Designing a minibinder against an MGMT family protein

The site on this MGMT family protein posed a familiar chemical problem: how to cover a largely nonpolar surface while satisfying the charged groups around it. Burying hydrocarbon is generally favorable, but burying a polar group without a partner is costly. All structures and binding outcomes here came from computation, and none was measured.

Target sequence: MLIPTPALVDALMQKAPPGRLVTVEQIRERLAQDFKVDSTCPLTTGIFIRIAAEAAEEYRHMGRKNITPYWRVIKSDGSLNEKFPGGAEAQARRLKEEGHAIEPGKGKKPPRVKDFEKSLVKL

Starting binder sequence: GPSSAELFDFLLKNDKKISFAEVFKENGVDIEKAAEQTSTDDDDEVVQEIMDALIKVYEEIKQ

Folding the sequences together gives this model.
Amino acid sequence: MLIPTPALVDALMQKAPPGRLVTVEQIRERLAQDFKVDSTCPLTTGIFIRIAAEAAEEYRHMGRKNITPYWRVIKSDGSLNEKFPGGAEAQARRLKEEGHAIEPGKGKKPPRVKDFEKSLVKL
Amino acid sequence: GPSSAELFDFLLKNDKKISFAEVFKENGVDIEKAAEQTSTDDDDEVVQEIMDALIKVYEEIKQ
Repeated sequence: MLIPTPALVDALMQKAPPGRLVTVEQIRERLAQDFKVDSTCPLTTGIFIRIAAEAAEEYRHMGRKNITPYWRVIKSDGSLNEKFPGGAEAQARRLKEEGHAIEPGKGKKPPRVKDFEKSLVKL
Repeated sequence: GPSSAELFDFLLKNDKKISFAEVFKENGVDIEKAAEQTSTDDDDEVVQEIMDALIKVYEEIKQ
């Protein structure tokens, strides 16, 4: 099992241009392929994604325009991440601005990107 | 402690100097066991242990 680095995770997060998406599973699979291992650790991958997202938002607040586009990173089922800066609602707003349709959440079910598979980049 | 941006920038700049597997092991975090047993929704304690280990590395190298 690969334990990724923040640099490896951040580089893959940056592969999705406006209008496209990348899933946590795609990031994990690409790293597993690159390092010729069976799996990439889901726990540390998720933590490094969150650290990168929080850092990117701090940089934006400081005035940076070119930040890691963490809002384009979604869960494997297309769900938004409640733990990203501003919660899933903030992520949904950015994705809507980039042309995605968002199915609203209900109860503990987070919002998700409708037909997200059609918008995935190839990693 | 560091902000998220300070921590992330440090980790990026030092990624070749840091063995994250060794950092977690040295701080008593069994990543393989945690990854097998964790629901990400329910295990804020494991997440905090990992964050504490990362912050400790930041403090050790910064000094």

The 63-residue binder had four helices. A script chose the swaps, applying each set to the best design so far, which also served as the comparison.

1. With p.Phe20Val + p.Phe24Tyr + p.Glu32Tyr, predicted affinity fell below that of the starting design. In binder helix 2, Phe20 had rested against target Thr5, Pro6 and Phe48. The smaller valine lost Phe48 and only grazed the stretch from Ile3 to Pro6. Both tyrosines kept their predecessors' partners, so lost nonpolar coverage was a plausible cause, though no swap was isolated.

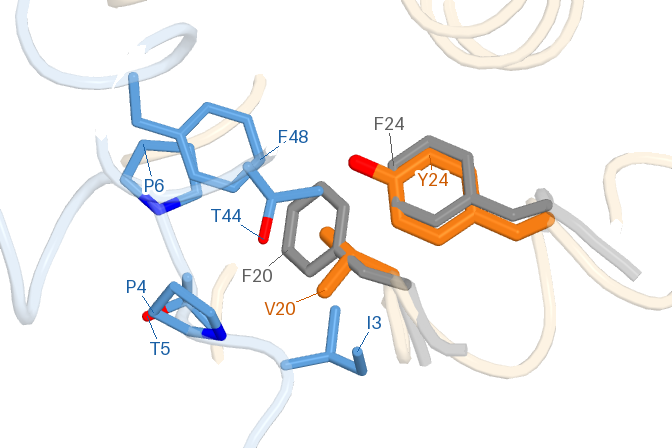
The binder's p.Phe20Val + p.Phe24Tyr near target Ile3, Pro6, Thr44 and Phe48, with old side chains gray, new ones orange and target residues blue. The close-ups each come from a single predicted structure, whose polar contacts are dashed; a bond that most other predictions lack is treated as absent in the text.

2. The effect of p.Ser3Lys + p.Phe24Leu was to weaken modelled binding. Binder Ser3, in the loop before helix 1, had hydrogen-bonded to target Glu58, a bond lysine did not keep despite its complementary charge. Leu24 still met target Ile3 and Thr44, but binder Ile31, Glu32 and Leu54 each lost a contact. Either swap could have contributed.

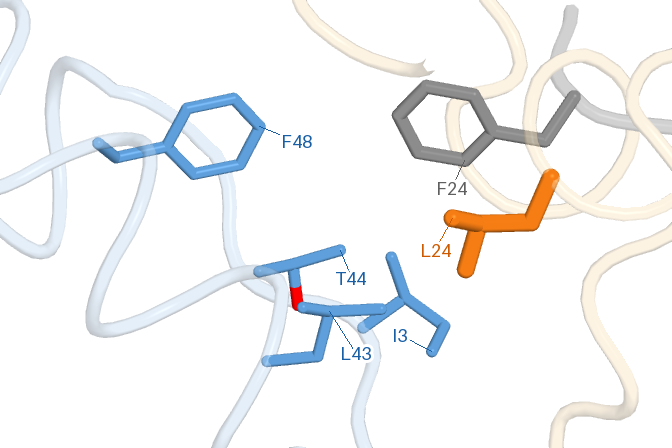
The binder's p.Phe24Leu with target Ile3, Leu43, Thr44 and Phe48.

3. In brief, the prediction for p.Ser3Glu + p.Phe8Met + p.Leu11Pro was much worse. No reliable bound arrangement emerged, so new contacts could not be read. Binder Phe8 and Leu11 had both touched target Pro6 from helix 1. Proline, lacking a backbone NH, may have disrupted that helix, and Glu3 may have repelled target Glu58.

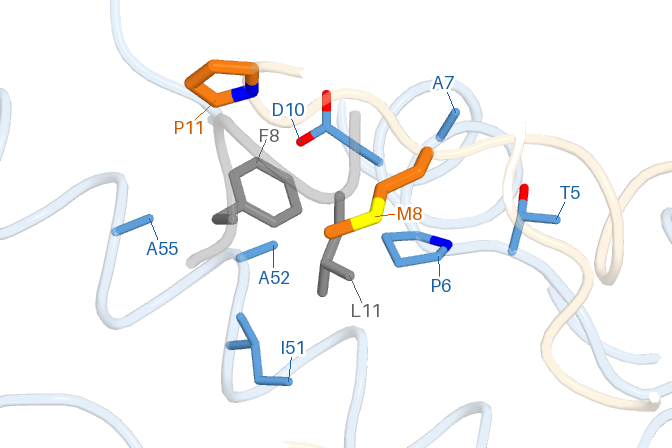
The binder's p.Phe8Met + p.Leu11Pro, laid onto the earlier design's pose, near target Pro6, Asp10, Ile51 and Ala55.

4. Given p.Phe8Trp + p.Asp15Ile + p.Glu32Gln, the model expected essentially unaltered binding. Tryptophan kept the binder's contacts with target Pro6, Asp10, Ile51, Ala52 and Ala55, and added Phe48. Binder Ile15 reached target Thr5 as well as Ala7, while Phe20 lost Thr5 and Gln32 stayed against Met1. The larger ring fitted, but the starting design remained the best so far.

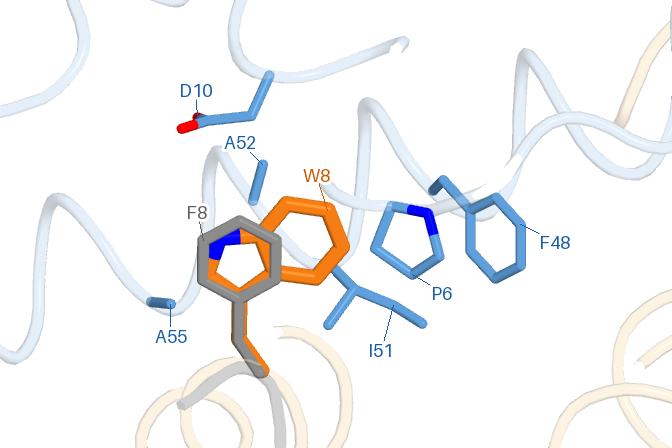
The binder's p.Phe8Trp among target Pro6, Asp10, Phe48, Ile51, Ala52 and Ala55.

5. For p.Glu32Gln + p.Ile50Met + p.Leu54Pro, predicted engagement with the target faded sharply. In binder helix 4, Met50 still met target Leu43 and Ile47, but Pro54 touched Ile51 instead of Phe48. Binder Asp44 lost its salt bridge to target Lys83, and Gln32 only brushed Met1. Since Gln32 had been tolerated in design 4, a proline-distorted helix was the leading suspect.

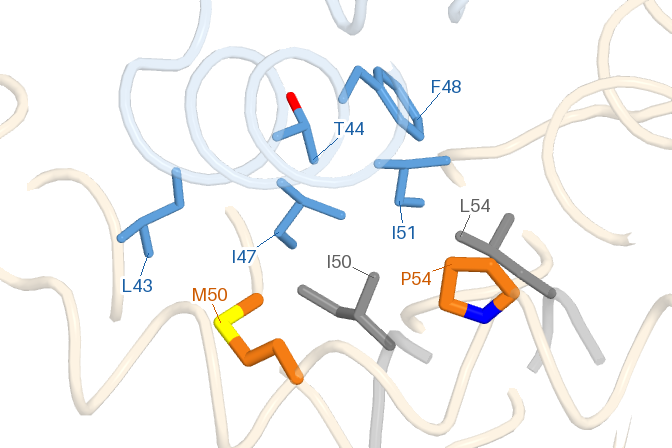
The binder's p.Ile50Met + p.Leu54Pro near target Leu43, Ile47, Phe48 and Ile51.

6. Under p.Phe8Gly + p.Phe24Arg, predicted affinity dropped far below the best design so far. Glycine left the Phe8 site nearly empty, and Arg24 found no stable partner where phenylalanine had covered target Ile3 and Thr44. Binder Ser3 and Ser4 also lost hydrogen bonds to target Glu58 and Glu54. Uncovering two nonpolar patches probably outweighed a new bond from binder Asp9 to target Tyr59.

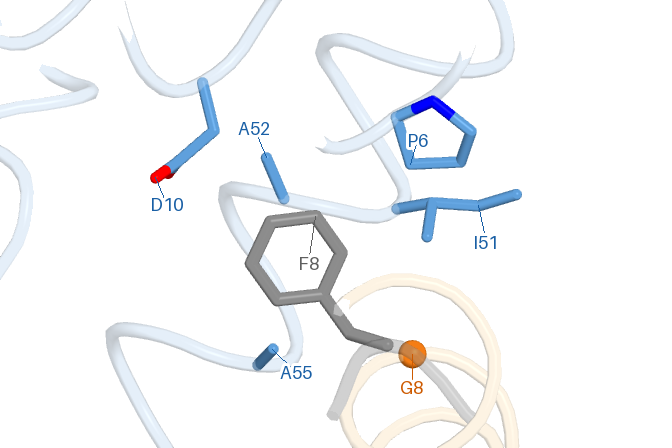
The binder's p.Phe8Gly beside target Pro6, Asp10, Ile51, Ala52 and Ala55.

7. What p.Ser3Thr + p.Ala35Val did to predicted binding was strengthen it. Threonine preserved the hydrogen bond to target Glu58. In binder helix 3, Ala35 had touched target Met1, whereas valine lay against Pro42 and Leu43. That nonpolar fit may have outweighed the contacts lost by binder Ile31 and Glu32. Both swaps were carried forward in the new best design so far.

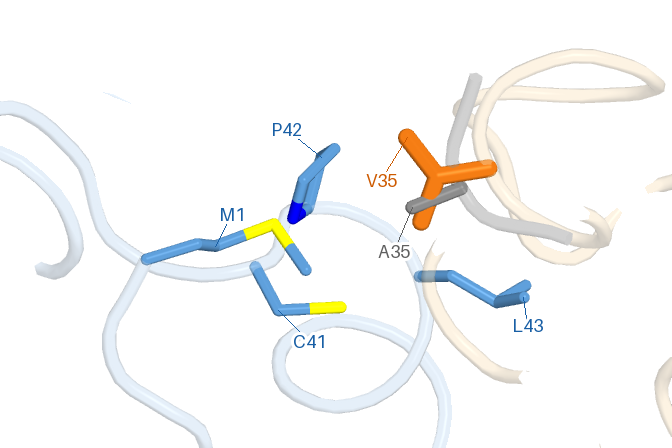
The binder's p.Ala35Val with target Met1, Cys41, Pro42 and Leu43.

8. In a word, the forecast for p.Val35Ser + p.Glu59Lys was worse. Small, polar Ser35 left target Pro42 and Leu43 for Met1, and binder Asp41 lost its backbone hydrogen bond and packing with target Arg50. Binder position 59 made no lasting contact with either charge, which pointed toward the value of Val35 without proving it.

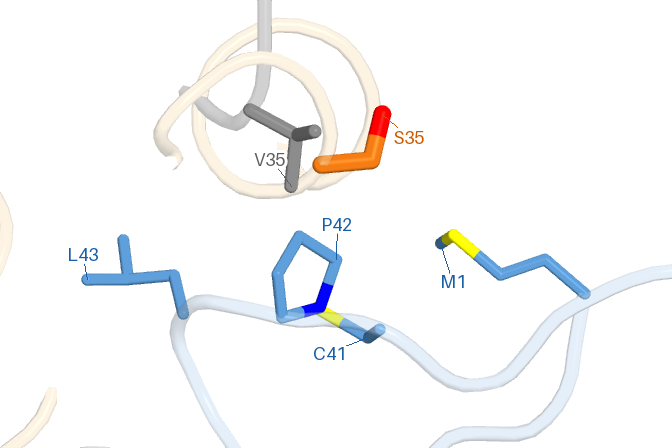
The binder's p.Val35Ser with target Met1, Cys41, Pro42 and Leu43.

9. Given p.Leu11Phe + p.Ala34Leu + p.Ala53Val, the model expected improved binding. Binder Phe11 kept target Pro6 as its partner, and aromatic faces often suit proline rings. Leu34, like the alanine, only skimmed target Leu43, and Val53 stayed off the interface. Binder Ala21 gained target Ile3, while Leu12 lost Pro6 and Asp15 lost packing against Thr5. These contacts did not clearly explain the gain. All three swaps joined the best design so far.

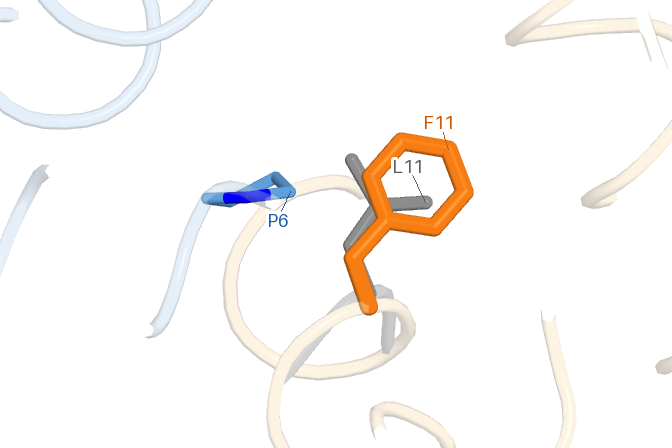
The binder's p.Leu11Phe beside target Pro6.

10. With p.Leu12Lys + p.Asp15Asn + p.Gln48Lys, predicted engagement held roughly steady. Binder Lys12 kept leucine's contact with target Ala7 and added a salt bridge to Asp10. Asn15 preserved the hydrogen bond to target Thr5, and Lys48 had no steady partner. Binder Asp42 also paired with target Lys75. Such ion pairs may have barely repaid the cost of shedding water, and the swaps were not kept.

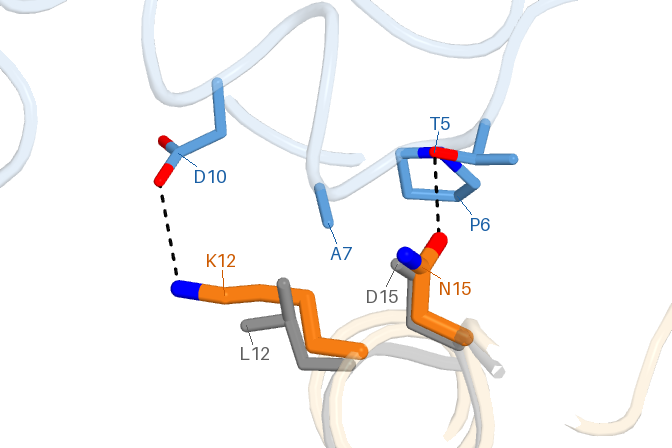
The binder's p.Asp15Asn + p.Leu12Lys near target Thr5, Pro6, Ala7 and Asp10.

11. For p.Thr3Ser + p.Phe8Leu + p.Leu34Lys, predicted affinity stayed near that of the best design so far. Serine retained the bond to target Glu58, and Lys34 remained peripheral. Binder Leu8 kept only target Ala52 and Ala55, while Ser4 picked up Ile51. The result hinted that the earlier gains had depended little on Thr3 or Leu34.

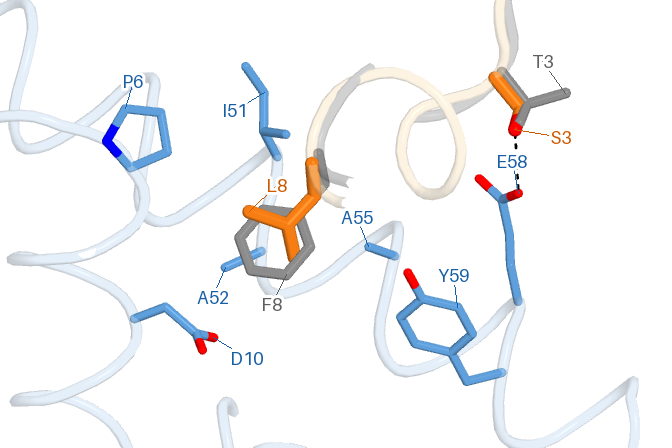
The binder's p.Phe8Leu + p.Thr3Ser near target Pro6, Ile51, Ala52, Ala55 and Glu58.

12. The effect of p.Phe8Leu + p.Val57Leu was to leave modelled binding about as it was. Binder Leu8 now met only target Ala55, Ser4 again reached Ile51, and position 57 stayed clear of the target. Despite phenylalanine's broad contacts, an aromatic ring appeared dispensable at position 8 in this background. Phe8 stayed in place.

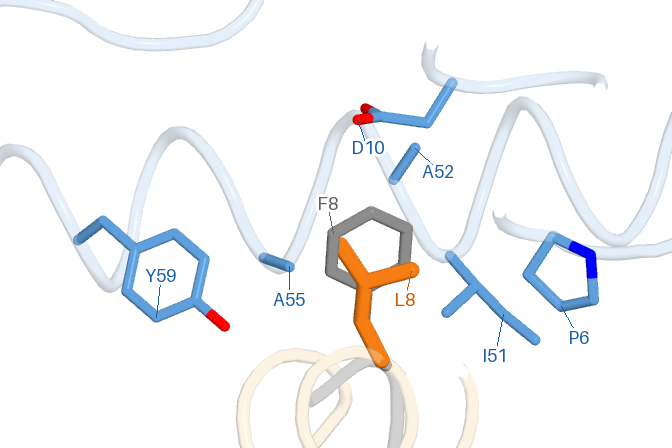
The binder's p.Phe8Leu among target Pro6, Asp10, Ile51, Ala52, Ala55 and Tyr59.

13. The prediction for p.Thr3Ile + p.Asp44Trp + p.Ile50Tyr could be summed up as far worse. Ile3 had no hydroxyl for target Glu58, and Trp44 gave up the salt bridge to Lys83 without finding another partner. Tyr50 still touched target Leu43 and Ile47, but binder Phe24 lost Ile3 and Asp41 lost its backbone bond to Arg50. Missing polar anchors and added bulk were both plausible causes.

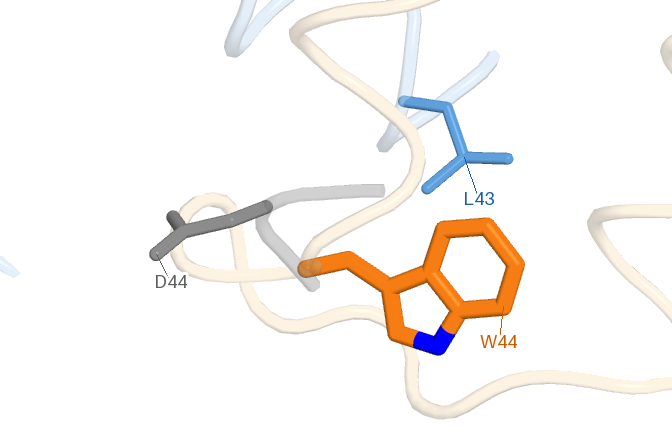
The binder's p.Asp44Trp, with the old binder laid onto the new pose and target Leu43 drawn.

14. Given p.Leu12Lys + p.Glu26Ala, the model expected little change in binding. Binder Lys12 again touched target Ala7 and paired with Asp10, while position 26 lay off the interface. Binder Asp9 also bonded to target Tyr59. As in design 10, extra polar contacts brought no evident reward, and neither swap was kept.

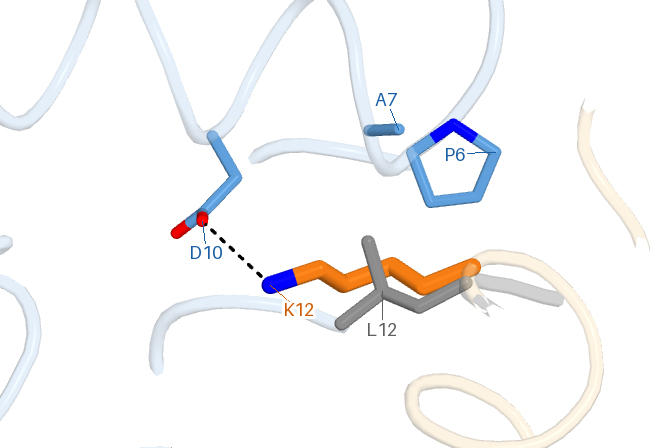
The binder's p.Leu12Lys near target Pro6, Ala7 and Asp10.

15. For p.Phe24Tyr + p.Glu32Asp, predicted engagement faded. Binder Tyr24 met target Ile3 and Thr44 just as phenylalanine had, and position 32 hardly reached Met1 before or after. The contacts therefore offered no explanation. Tyrosine's hydroxyl may have been poorly accommodated, consistent with design 1, although aspartate could also have destabilized helix 3.

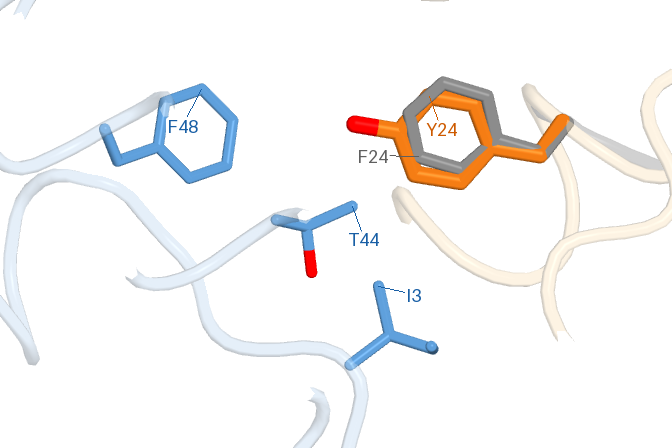
The binder's p.Phe24Tyr with target Ile3, Thr44 and Phe48.

16. With p.Ile31Met + p.Thr38Ala, predicted affinity was roughly retained. Binder Ile31 had touched only target Ile3, and flexible methionine added Met1, Cys41, Leu43 and Thr44. Loop position 38 remained marginal. However, binder Asp41 lost its salt bridge and backbone bond to target Arg50, possibly cancelling the broader packing. The swaps were not adopted.

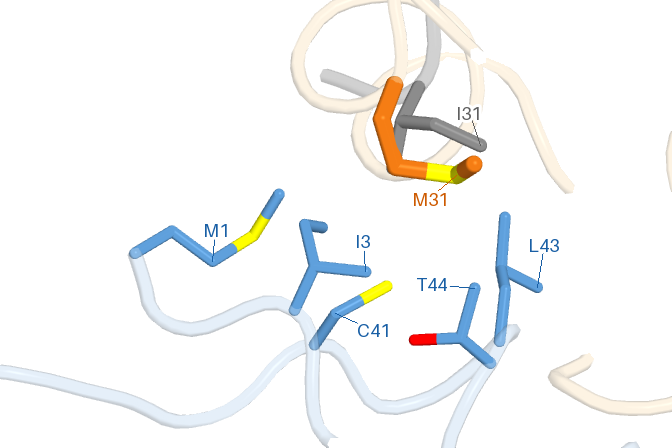
The binder's p.Ile31Met among target Met1, Ile3, Cys41, Leu43 and Thr44.

17. What p.Ser4Gly + p.Phe20Leu + p.Glu32Leu did to modelled binding was weaken it. Binder Gly4 kept the backbone bond to target Glu58 but lost serine's hydrogen bond and packing with Glu54. Leu20 held target Thr5 and Phe48 but lost Pro6, and binder Ala21 lost Ile3. Leu32's contact with target Met1 and new polar contacts elsewhere apparently did not compensate.

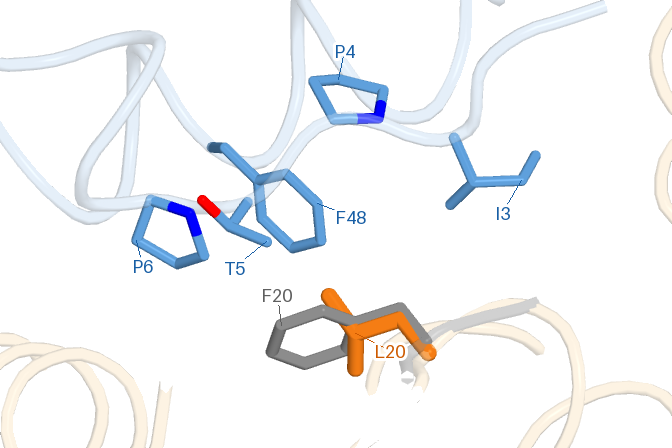
The binder's p.Phe20Leu near target Ile3, Pro4, Thr5, Pro6 and Phe48.

The overall best was design 9, carrying p.Ser3Thr + p.Leu11Phe + p.Ala34Leu + p.Ala35Val + p.Ala53Val. Its predicted binding was far better than the starting design's, and its interface was modelled with confidence.

Final binder sequence: GPTSAELFDFFLKNDKKISFAEVFKENGVDIEKLVEQTSTDDDDEVVQEIMDVLIKVYEEIKQ

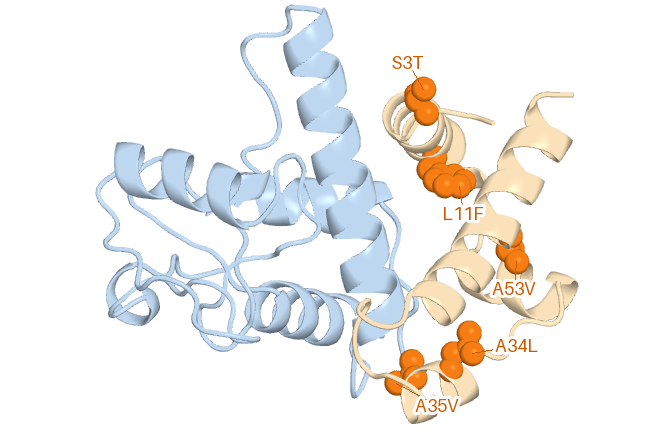
The whole final complex, with the target pale blue, the binder pale orange and side chains that differ from the start as orange spheres.

For this target, the predictions favored broad nonpolar coverage. The best design placed binder Phe20 against target Thr5, Pro6 and Phe48, Phe24 against Ile3 and Thr44, Phe11 against Pro6, and Val35 against Pro42 and Leu43. Binder position 8 appeared to need a sizeable hydrophobic residue, with phenylalanine, tryptophan and leucine all tolerated. In helix 4, binder Val46, Val47, Ile50, Met51 and Leu54 covered target Leu43, Ile47, Phe48 and Ile51.

At the edges, the predictions favored serine or threonine at binder position 3 for target Glu58, and Ser4 for Glu54. Binder Asp41 and Asp44 paired with target Arg50 and Lys83, while further salt bridges brought no clear gain. Because swaps came in groups, each preference remained an inference. On that evidence, the changes to avoid were prolines within helices 1 and 4, replacement of Phe20 or Phe24, glycine at position 8, serine at position 35, and loss of the hydroxyls at positions 3 and 4.